Biochemist: A phenylalanine on one helix stands out in this site, amid methionines, leucines and acidic residues. The target is a transposon-transfer assisting protein from Bacillota, and the binder is an antibody Fv.

The target sequence: MMDLAMNFDADECLVTAMFDKGNRNDTMEAIDHIIPFLKGDADMIGLVCNTIRKLFCMSDEGYEVFLMDLEEYKMELEEEEEE

The starting antibody: VH: QITLKESGPTLVKPTQTLTLTCTFSGFSLNTLRNRVSWIRQPPGKALEWLASITYSDTNHNNPSLKSRLTVTKDTSKNQVVLTMTNMDPVDTATYYCARLRFRPEGLYVADVWGQGTLVTVSS VL: DIQMTQSPSSLSTSVGDRVTITCRASQGIYEFLAWYQQKPGKAPKLLIYAADRLRSGVASRFSGSGSGTDFTFTISSLQPEDVATYFCQQTLDSFQTFGQGTKLEIK

Predicted starting complex, target first:
């Protein structure tokens, strides 16, 4: 298993899981579209920009592997919603 | 179960500093998707956002009040503290803390609120 | 910042009537709008997010619609327990902005 998760921290994985659209380019676009609305939220801007940079440097095939790692984070997000 | 509860003085004199504590349970501030906001409501008036604190201790303050507001957190105690300086009778309001849930469908949704605490600033 | 203008400021109507409250944003906010119910002496309670998504456990008589700048909140058949003040909030940016509220009463 390629260990791409070691290059993403837990928060970057959560951002990617929140905005995942099933492929790298659409996910990057989804994250990019919210950046203008993060004005005044410097820590979120820094986090999403770092996440986009790492996604940009990844191959599309690498993202498909990364999606398997994201499943754990998607489950974690859903569990918190349900109490 | 997610809960938040405000505590602190209910009466403050003009020019004094107000310190309120929000004690929460059922969620963590060590993730980007949860943050705590302070919001106030003067009697019979609209809600006014004061400040938020994120996982990295950065304050996001209402610009009209920013020099008066400081928000800190203590994650070991599940607490967020609002400090507001130079209180004036116009600051009389019910003060709420709320969990802000960051998600794609609603970036800054306040989905769970504390019961609120009335703070009266007497002249 | 994004200003929210809500109307009407108050409304008095009968049990069983359809209630409509509107909210307008000073700029486009897509569907990022929430509706809250605040009963007297209580904290706001989230009813609707993303303009039209009903929070789990909220009665189906409540609904929302709209996108862009114009949004509508509807109670299909008013019940006695719906006496409250209703607020909209834009949820697009971190500067949380609320409508001034609509006080709903029963005749």
């Amino acid at each position: 298993m390629m260990d791409l998760a070691m290059n993403f921290d837990a928060d970057e994985c959560l951002v990617t899981a929140m905005f995942d659209k099933g492929n790298r380019n659409d996910t990057m676009e989804a994250i990019d579209h919210i950046i203008p609305f993060l004005k005044g939220d410097a820590d979120m801007i820094g986090l999403v920009c770092n996440t986009i940079r790492k996604l940009f440097c990844m191959s599309d095939e690498g993202y498909e592997v990364f999606l398997m790692d994201l499943e754990e984070y998607k489950m974690e997000l859903e569990e918190e919603e349900e109490e | 179960q997610i809960t938040l509860k405000e505590s602190g003085p209910t009466l403050v004199k003009p020019t004094q500093t107000l310190t309120l504590t929000c004690t929460f349970s059922g969620f963590s501030l060590n993730t980007l998707r949860n943050r705590v906001s302070w919001i106030r409501q003067p009697p019979g008036k609209a809600l006014e956002w004061l400040a938020s604190i994120t996982y990295s201790d950065t304050n996001h303050n209402n610009p009209s009040l920013k020099s008066r507001l400081t928000v800190t957190k203590d994650t070991s105690k599940n607490q967020v503290v609002l400090t507001m300086t130079n209180m004036d009778p116009v600051d009389t309001a019910t003060y709420y803390c709320a969990r802000l849930r960051f998600r794609p469908e609603g970036l800054y949704v306040a989905d769970v609120w504390g019961q609120g605490t009335l703070v009266t600033v007497s002249s | 910042d994004i200003q929210m203008t809500q109307s009407p400021s108050s409304l008095s109507t009968s049990v069983g009537d359809r209630v409509t409250i509107t909210c307008r944003a000073s700029q486009g906010i897509y569907e990022f709008l929430a509706w809250y119910q605040q009963k007297p002496g209580k904290a706001p309670k989230l009813l609707i997010y993303a303009a039209d998504r009903l929070r789990s456990g909220v009665a189906s008589r409540f609904s929302g619609s709209g996108s862009g700048t114009d949004f509508t909140f509807t109670i299909s058949s008013l019940q006695p327990e719906d006496v409250a003040t209703y607020f909209c909030q834009q949820t697009l940016d971190s500067f949380q902005t609320f409508g001034q509220g609509t006080k709903l009463e029963i005749k």

Structural biologist: Every structure and effect here is computed, with nothing measured at the bench. Numbering is sequential along each chain. Antibody residues are marked heavy or light, and all others are the target's. Each mutant is compared with the template, the best design so far.

Biochemist: Up, down or flat: how does heavy R33E affect binding?

Structural biologist: Down, by prediction. Heavy Arg33 lies against Met18 and Leu77 and forms a salt bridge with Glu80. The mutant cannot be placed reliably, but a glutamate would plausibly repel Glu80.

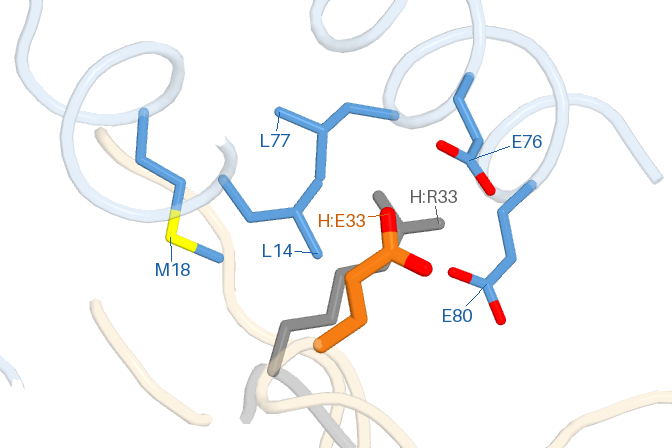
Heavy R33E is overlaid on the template's pose, with the old side chain gray, the new one orange, and target residues including Met18, Leu77 and Glu80 blue. These views use one predicted model apiece and draw its polar contacts as dashes; a bond that most other predictions lack is treated as absent in the text.

Biochemist: If the template acquires heavy P104I, which way does binding move?

Structural biologist: Probably nowhere; the prediction is flat. Isoleucine covers Met18 and Phe19 as proline does, so either nonpolar side chain seems to serve, although heavy Leu32 loses Met44 and heavy Arg33 loses Leu77.

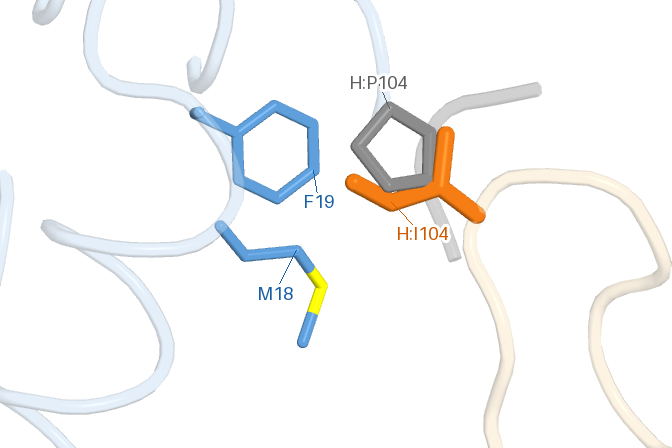
Heavy P104I is shown beside target Met18 and Phe19.

Biochemist: Heavy R33A: keep or toss?

Structural biologist: Keep; predicted binding improves, and this becomes the template. Alanine gives up arginine's packing and salt bridge and only grazes Leu14 and Met18. The contacts don't explain the gain, though a small neutral residue may let the loop settle better.

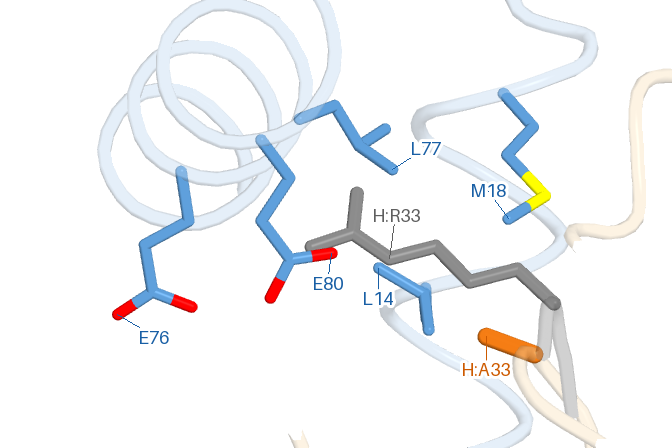
Heavy R33A is shown near target Leu14, Met18, Leu77 and Glu80.

Biochemist: I only have budget for improvements. Does heavy T58K/R99N/R101F qualify?

Structural biologist: It doesn't; predicted binding falls sharply. In the template, heavy Thr58 brushes Asp43, heavy Arg99 brushes Glu80, and heavy Arg101 forms a salt bridge with Glu80. The mutant has no dependable pose. Removing two arginines beside an acid may hurt, but no mutation is isolated.

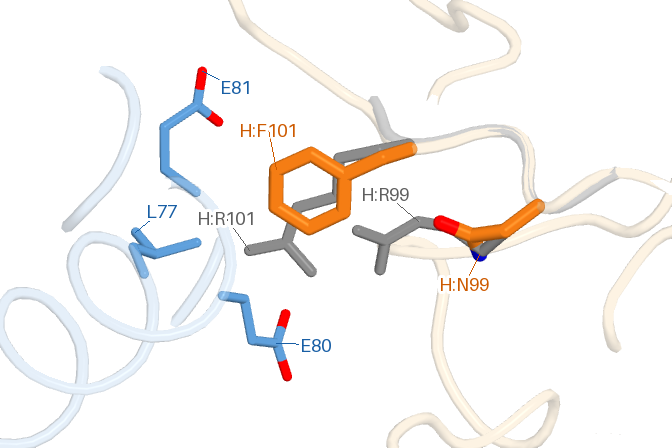
Heavy R101F and R99N are overlaid on the template's pose near target Leu77, Glu80 and Glu81.

Biochemist: Heavy R35N/R103E with light F32G would impair recognition. True?

Structural biologist: Not true; modelled recognition holds steady. Heavy Arg35's salt bridge to Asp41 goes, as do heavy Arg103's to Glu81 and light Phe32's contact with Phe37. New hydrogen bonds, from heavy Thr54 to Asp41 and heavy Tyr55 to Asp11, may compensate.

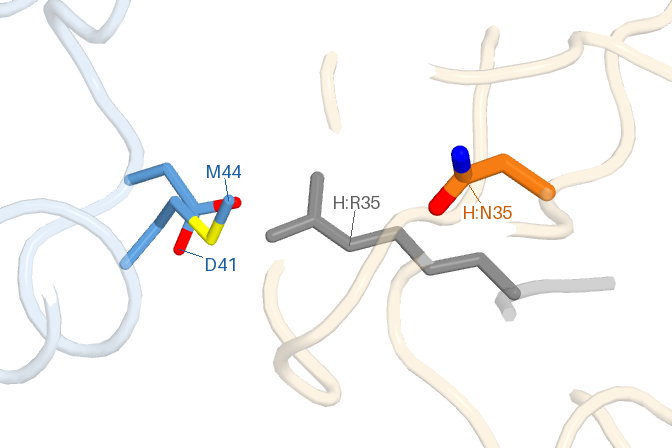
Heavy R35N is shown with target Asp41 and Met44.

Biochemist: Up, down or flat for heavy P104V/L107A?

Structural biologist: Far down, as computed. Heavy Pro104 rests on Met18 and Phe19, and heavy Leu107 on Ile34 and Phe37; the mutant's contacts are uncertain. Since heavy position 104 tolerates isoleucine, I suspect the shortened leucine.

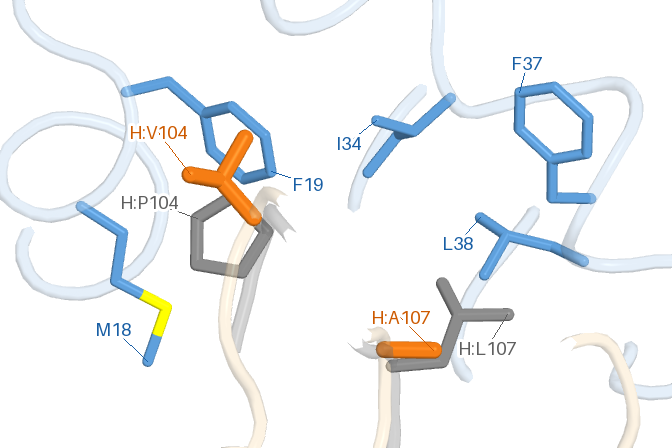
Heavy P104V/L107A is shown with target Met18, Phe19, Ile34 and Phe37.

Biochemist: Suppose the template takes heavy T31K/F102Y and light F32L. Where does binding go?

Structural biologist: Steeply downward, the prediction says. Heavy Thr31 skims Asp11, light Phe32 meets Phe37, and heavy Phe102 nestles among Met18, Phe19 and Met44. A tyrosine hydroxyl could be unwelcome in that greasy patch, but with three mutations and no trustworthy pose, that is conjecture.

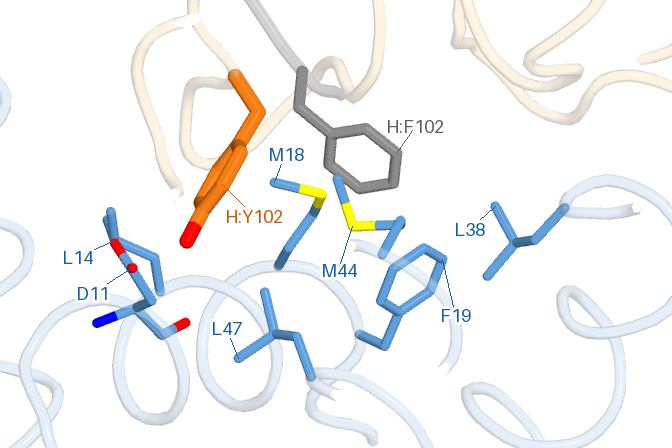
Heavy F102Y is shown among target Met18, Phe19, Leu38 and Met44.

Biochemist: Keep or toss heavy S56M/F102L/L107I?

Structural biologist: Toss; predicted binding is much worse. Methionine lacks the hydroxyl that heavy Ser56 offers Asp43, while the other mutations reshape the side chains facing Met18, Phe19, Met44, Ile34 and Phe37. No clear pose emerges, so blame can't be assigned.

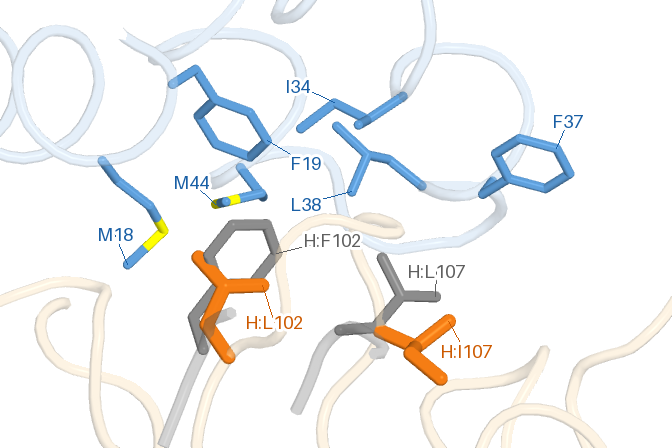
Heavy F102L and L107I are shown with target Met18, Phe19, Ile34, Phe37 and Met44.

Biochemist: Does heavy T31G/S56H with light F32Y earn a place in my budget?

Structural biologist: It doesn't; expected binding is flat. Glycine grazes Asp11 as threonine does, histidine trades serine's hydrogen bond to Asp43 for packing, and tyrosine keeps an aromatic ring against Phe37. These positions appear to have some latitude.

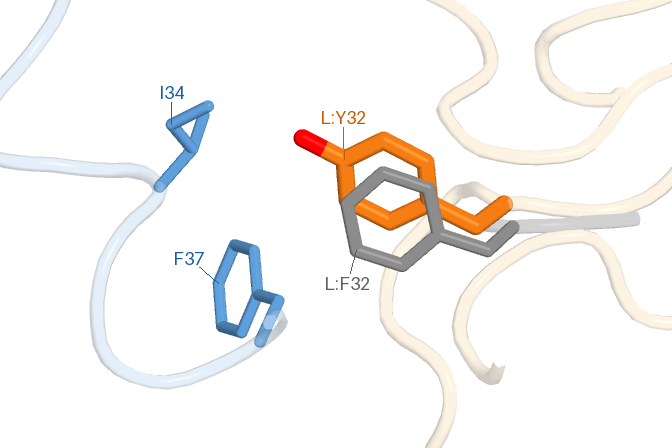
Light F32Y is shown beside target Ile34 and Phe37.

Biochemist: Heavy L107V would impair recognition. True?

Structural biologist: True, and severely, by prediction. Heavy Leu107 reaches Ile34 and Phe37, whereas the valine mutant can't be placed with confidence. Valine is nonpolar too, but shorter and branched nearer the backbone, which suggests that reach and shape matter here.

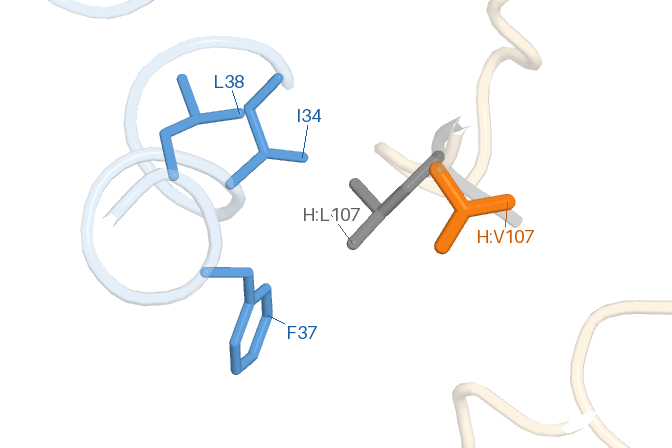
Heavy L107V is shown with target Ile34, Phe37 and Leu38.

Biochemist: Heavy L32F/L100R/P104I: up, down or flat?

Structural biologist: Down, by a large predicted margin. Heavy Leu32 contacts Met44 and Leu47, and its backbone hydrogen-bonds to Asp11. Heavy Leu100 has no steady partner, and heavy Pro104 covers Met18 and Phe19. The new pose is unresolved. Heavy P104I alone is neutral in the starting antibody, so the added ring or charge seems likelier to be responsible.

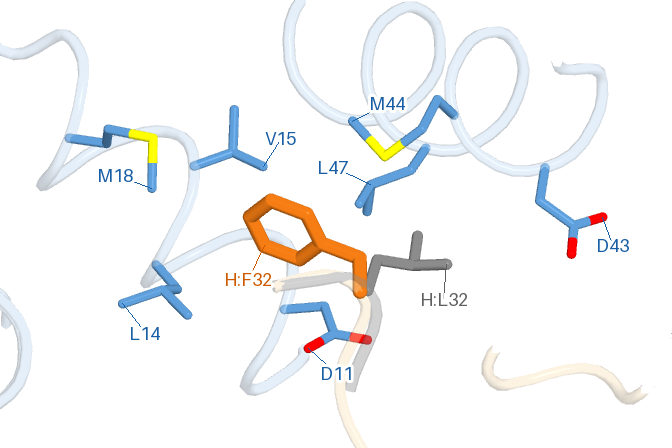
Heavy L32F is shown near target Asp11, Met44 and Leu47.

Biochemist: If the template picks up heavy R101K/F102Y, which way does binding move?

Structural biologist: Sharply downward, as modelled. Lysine keeps the charge but may not reproduce arginine's fit against Glu80, and tyrosine again brings a hydroxyl toward Met18, Phe19 and Met44. Both mutants carrying heavy F102Y lack a reliable pose, though neither tests it alone.

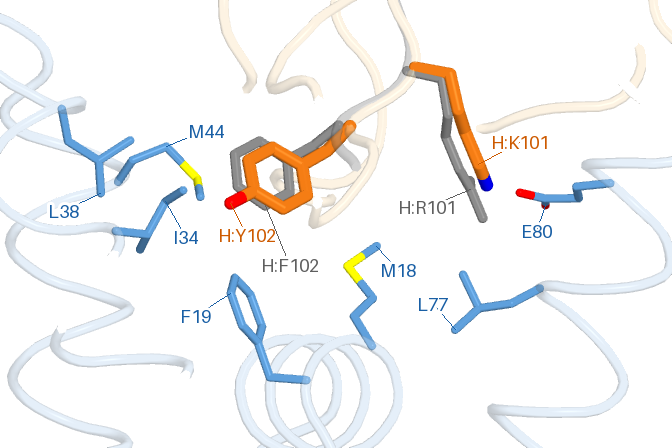
Heavy R101K/F102Y is overlaid on the template's pose near target Met18, Phe19, Met44 and Glu80.

Biochemist: Heavy L32Y with light Y30R: keep or toss?

Structural biologist: Toss; computed binding worsens. Heavy Tyr32 retains Leu47 and the backbone bond to Asp11, but leans on Asp11 and Asp43 instead of Met44. Light Arg30 meets Phe37 as the tyrosine does. Poorer nonpolar packing at either position could account for the drop.

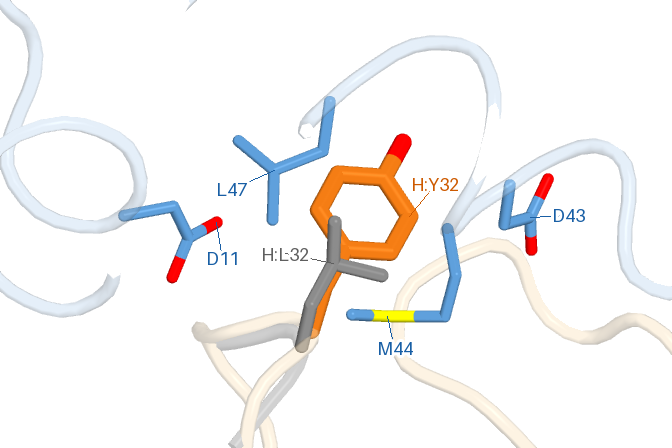
Heavy L32Y is shown with target Asp11, Asp43, Met44 and Leu47.

Biochemist: On the same budget, does heavy S56K with light S94P qualify?

Structural biologist: It qualifies; predicted binding rises greatly, and both mutations join the template. Heavy Lys56 gives up serine's hydrogen bond and only brushes Asp43. Light Pro94 grazes Asp41, where serine has no steady contact. Elsewhere, heavy Thr31 gains packing against Ala10 and Asp11, and heavy Tyr55 hydrogen-bonds to Asp11. Positive charge near the acidic loop or a stiffer light-chain loop might help, but I can't separate them.

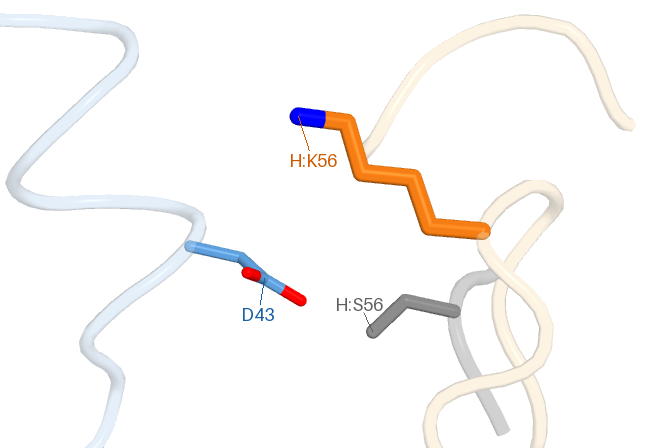
Heavy S56K is shown beside target Asp43.

Biochemist: Heavy L107A by itself would impair recognition. True?

Structural biologist: True; the predicted loss is large. In this template heavy Leu107 only skims Phe37, and alanine makes no lasting contact, which hardly explains so big a drop. However, heavy Phe102 also loses Leu38 and heavy Arg99 its salt bridge to Glu80, so leucine may support the loop's shape.

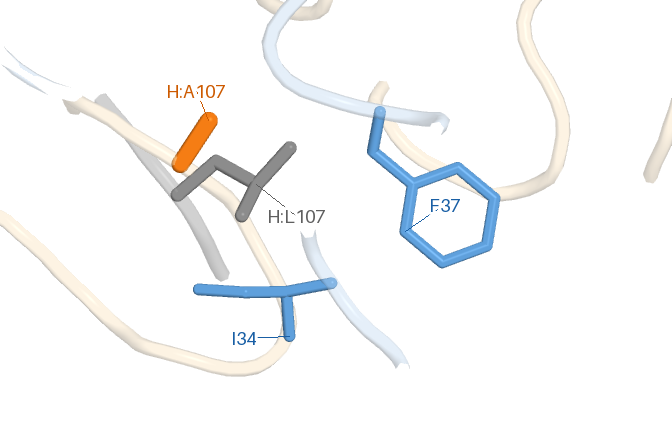
Heavy L107A is shown with target Ile34 and Phe37.

Biochemist: Up, down or flat for light Y49K?

Structural biologist: Flat, by prediction, so the template stays. This framework tyrosine just reaches Glu81, and lysine forms a salt bridge with it, while heavy Phe102 loses Phe19. The new charge pair may barely repay the cost of displacing water.

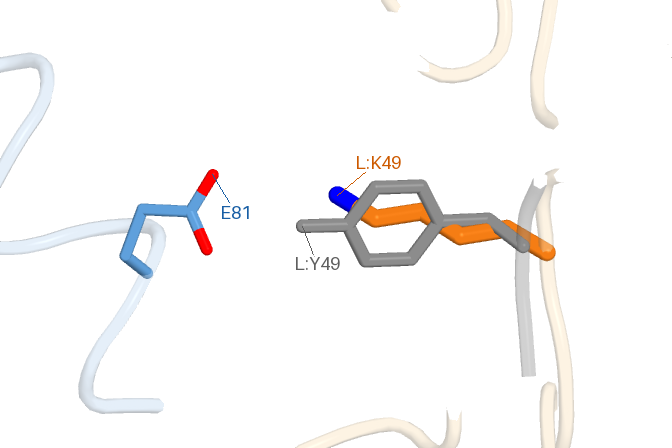
Light Y49K is shown beside target Glu81.

Biochemist: Imagine adding heavy T31S/H60Y and light F32V. Which way does binding go?

Structural biologist: Upward, the prediction says, making this the template. Heavy Ser31 only grazes Leu14, where threonine contacts Ala10, Asp11 and Leu14. Heavy Tyr60 hydrogen-bonds to the backbone of Ala42, whereas the template's histidine has no steady partner. Light Val32 keeps the contact with Phe37. The pose also shifts, bringing heavy Phe27 and the backbone of heavy Ser28 to Glu80. Tyrosine's longer reach may help, but the gain belongs to the set.

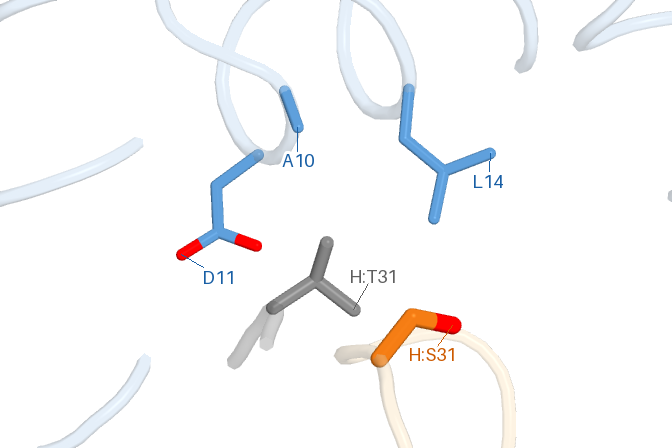
Heavy T31S is shown near target Ala10, Asp11 and Leu14.

Biochemist: Which design is best overall?

Structural biologist: That one, carrying heavy T31S/R33A/S56K/H60Y and light F32V/S94P. It is predicted to bind far better than the start, with a confidently modelled interface.

Its sequence: VH: QITLKESGPTLVKPTQTLTLTCTFSGFSLNSLANRVSWIRQPPGKALEWLASITYKDTNYNNPSLKSRLTVTKDTSKNQVVLTMTNMDPVDTATYYCARLRFRPEGLYVADVWGQGTLVTVSS VL: DIQMTQSPSSLSTSVGDRVTITCRASQGIYEVLAWYQQKPGKAPKLLIYAADRLRSGVASRFSGSGSGTDFTFTISSLQPEDVATYFCQQTLDPFQTFGQGTKLEIK

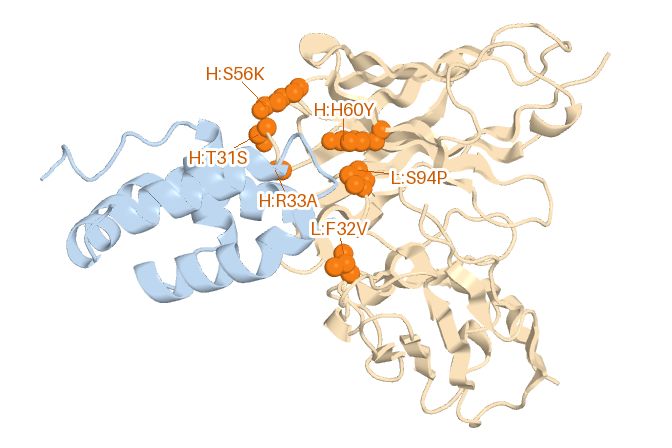
The whole final complex shows the target in pale blue and the antibody in pale orange, with side chains that differ from the start as orange spheres.

Biochemist: So what does this target want from a binder?

Structural biologist: The predictions favor a closely fitted nonpolar center. Heavy Phe102 sits against Met18, Phe19 and Met44, heavy Leu32 against Leu14, Val15, Met18 and Met44, and heavy Leu107 against Phe37 and Leu38. Heavy position 104 takes proline or isoleucine beside Phe19, while light Tyr30, Glu31, Val32 and Leu92 surround Phe37.

Around that center, they favor positive charges and hydrogen-bond donors facing the acids. Heavy Arg101 pairs with Glu80 and Glu81, heavy Tyr55 bonds to Asp11, and heavy Arg35, Thr54, Lys56, Thr58 and Tyr60 line the loop from Asp41 to Asp43, with light Pro94 alongside. Yet salt bridges can come or go without changing predicted binding, and heavy position 33 does better with a small alanine than with a salt-bridging arginine.

They argue most directly against shortening heavy Leu107 or putting glutamate at heavy position 33. Replacing heavy Arg101 or Phe102, or placing an aromatic ring at heavy position 32, also looks unfavorable, although that evidence comes only from combined mutations.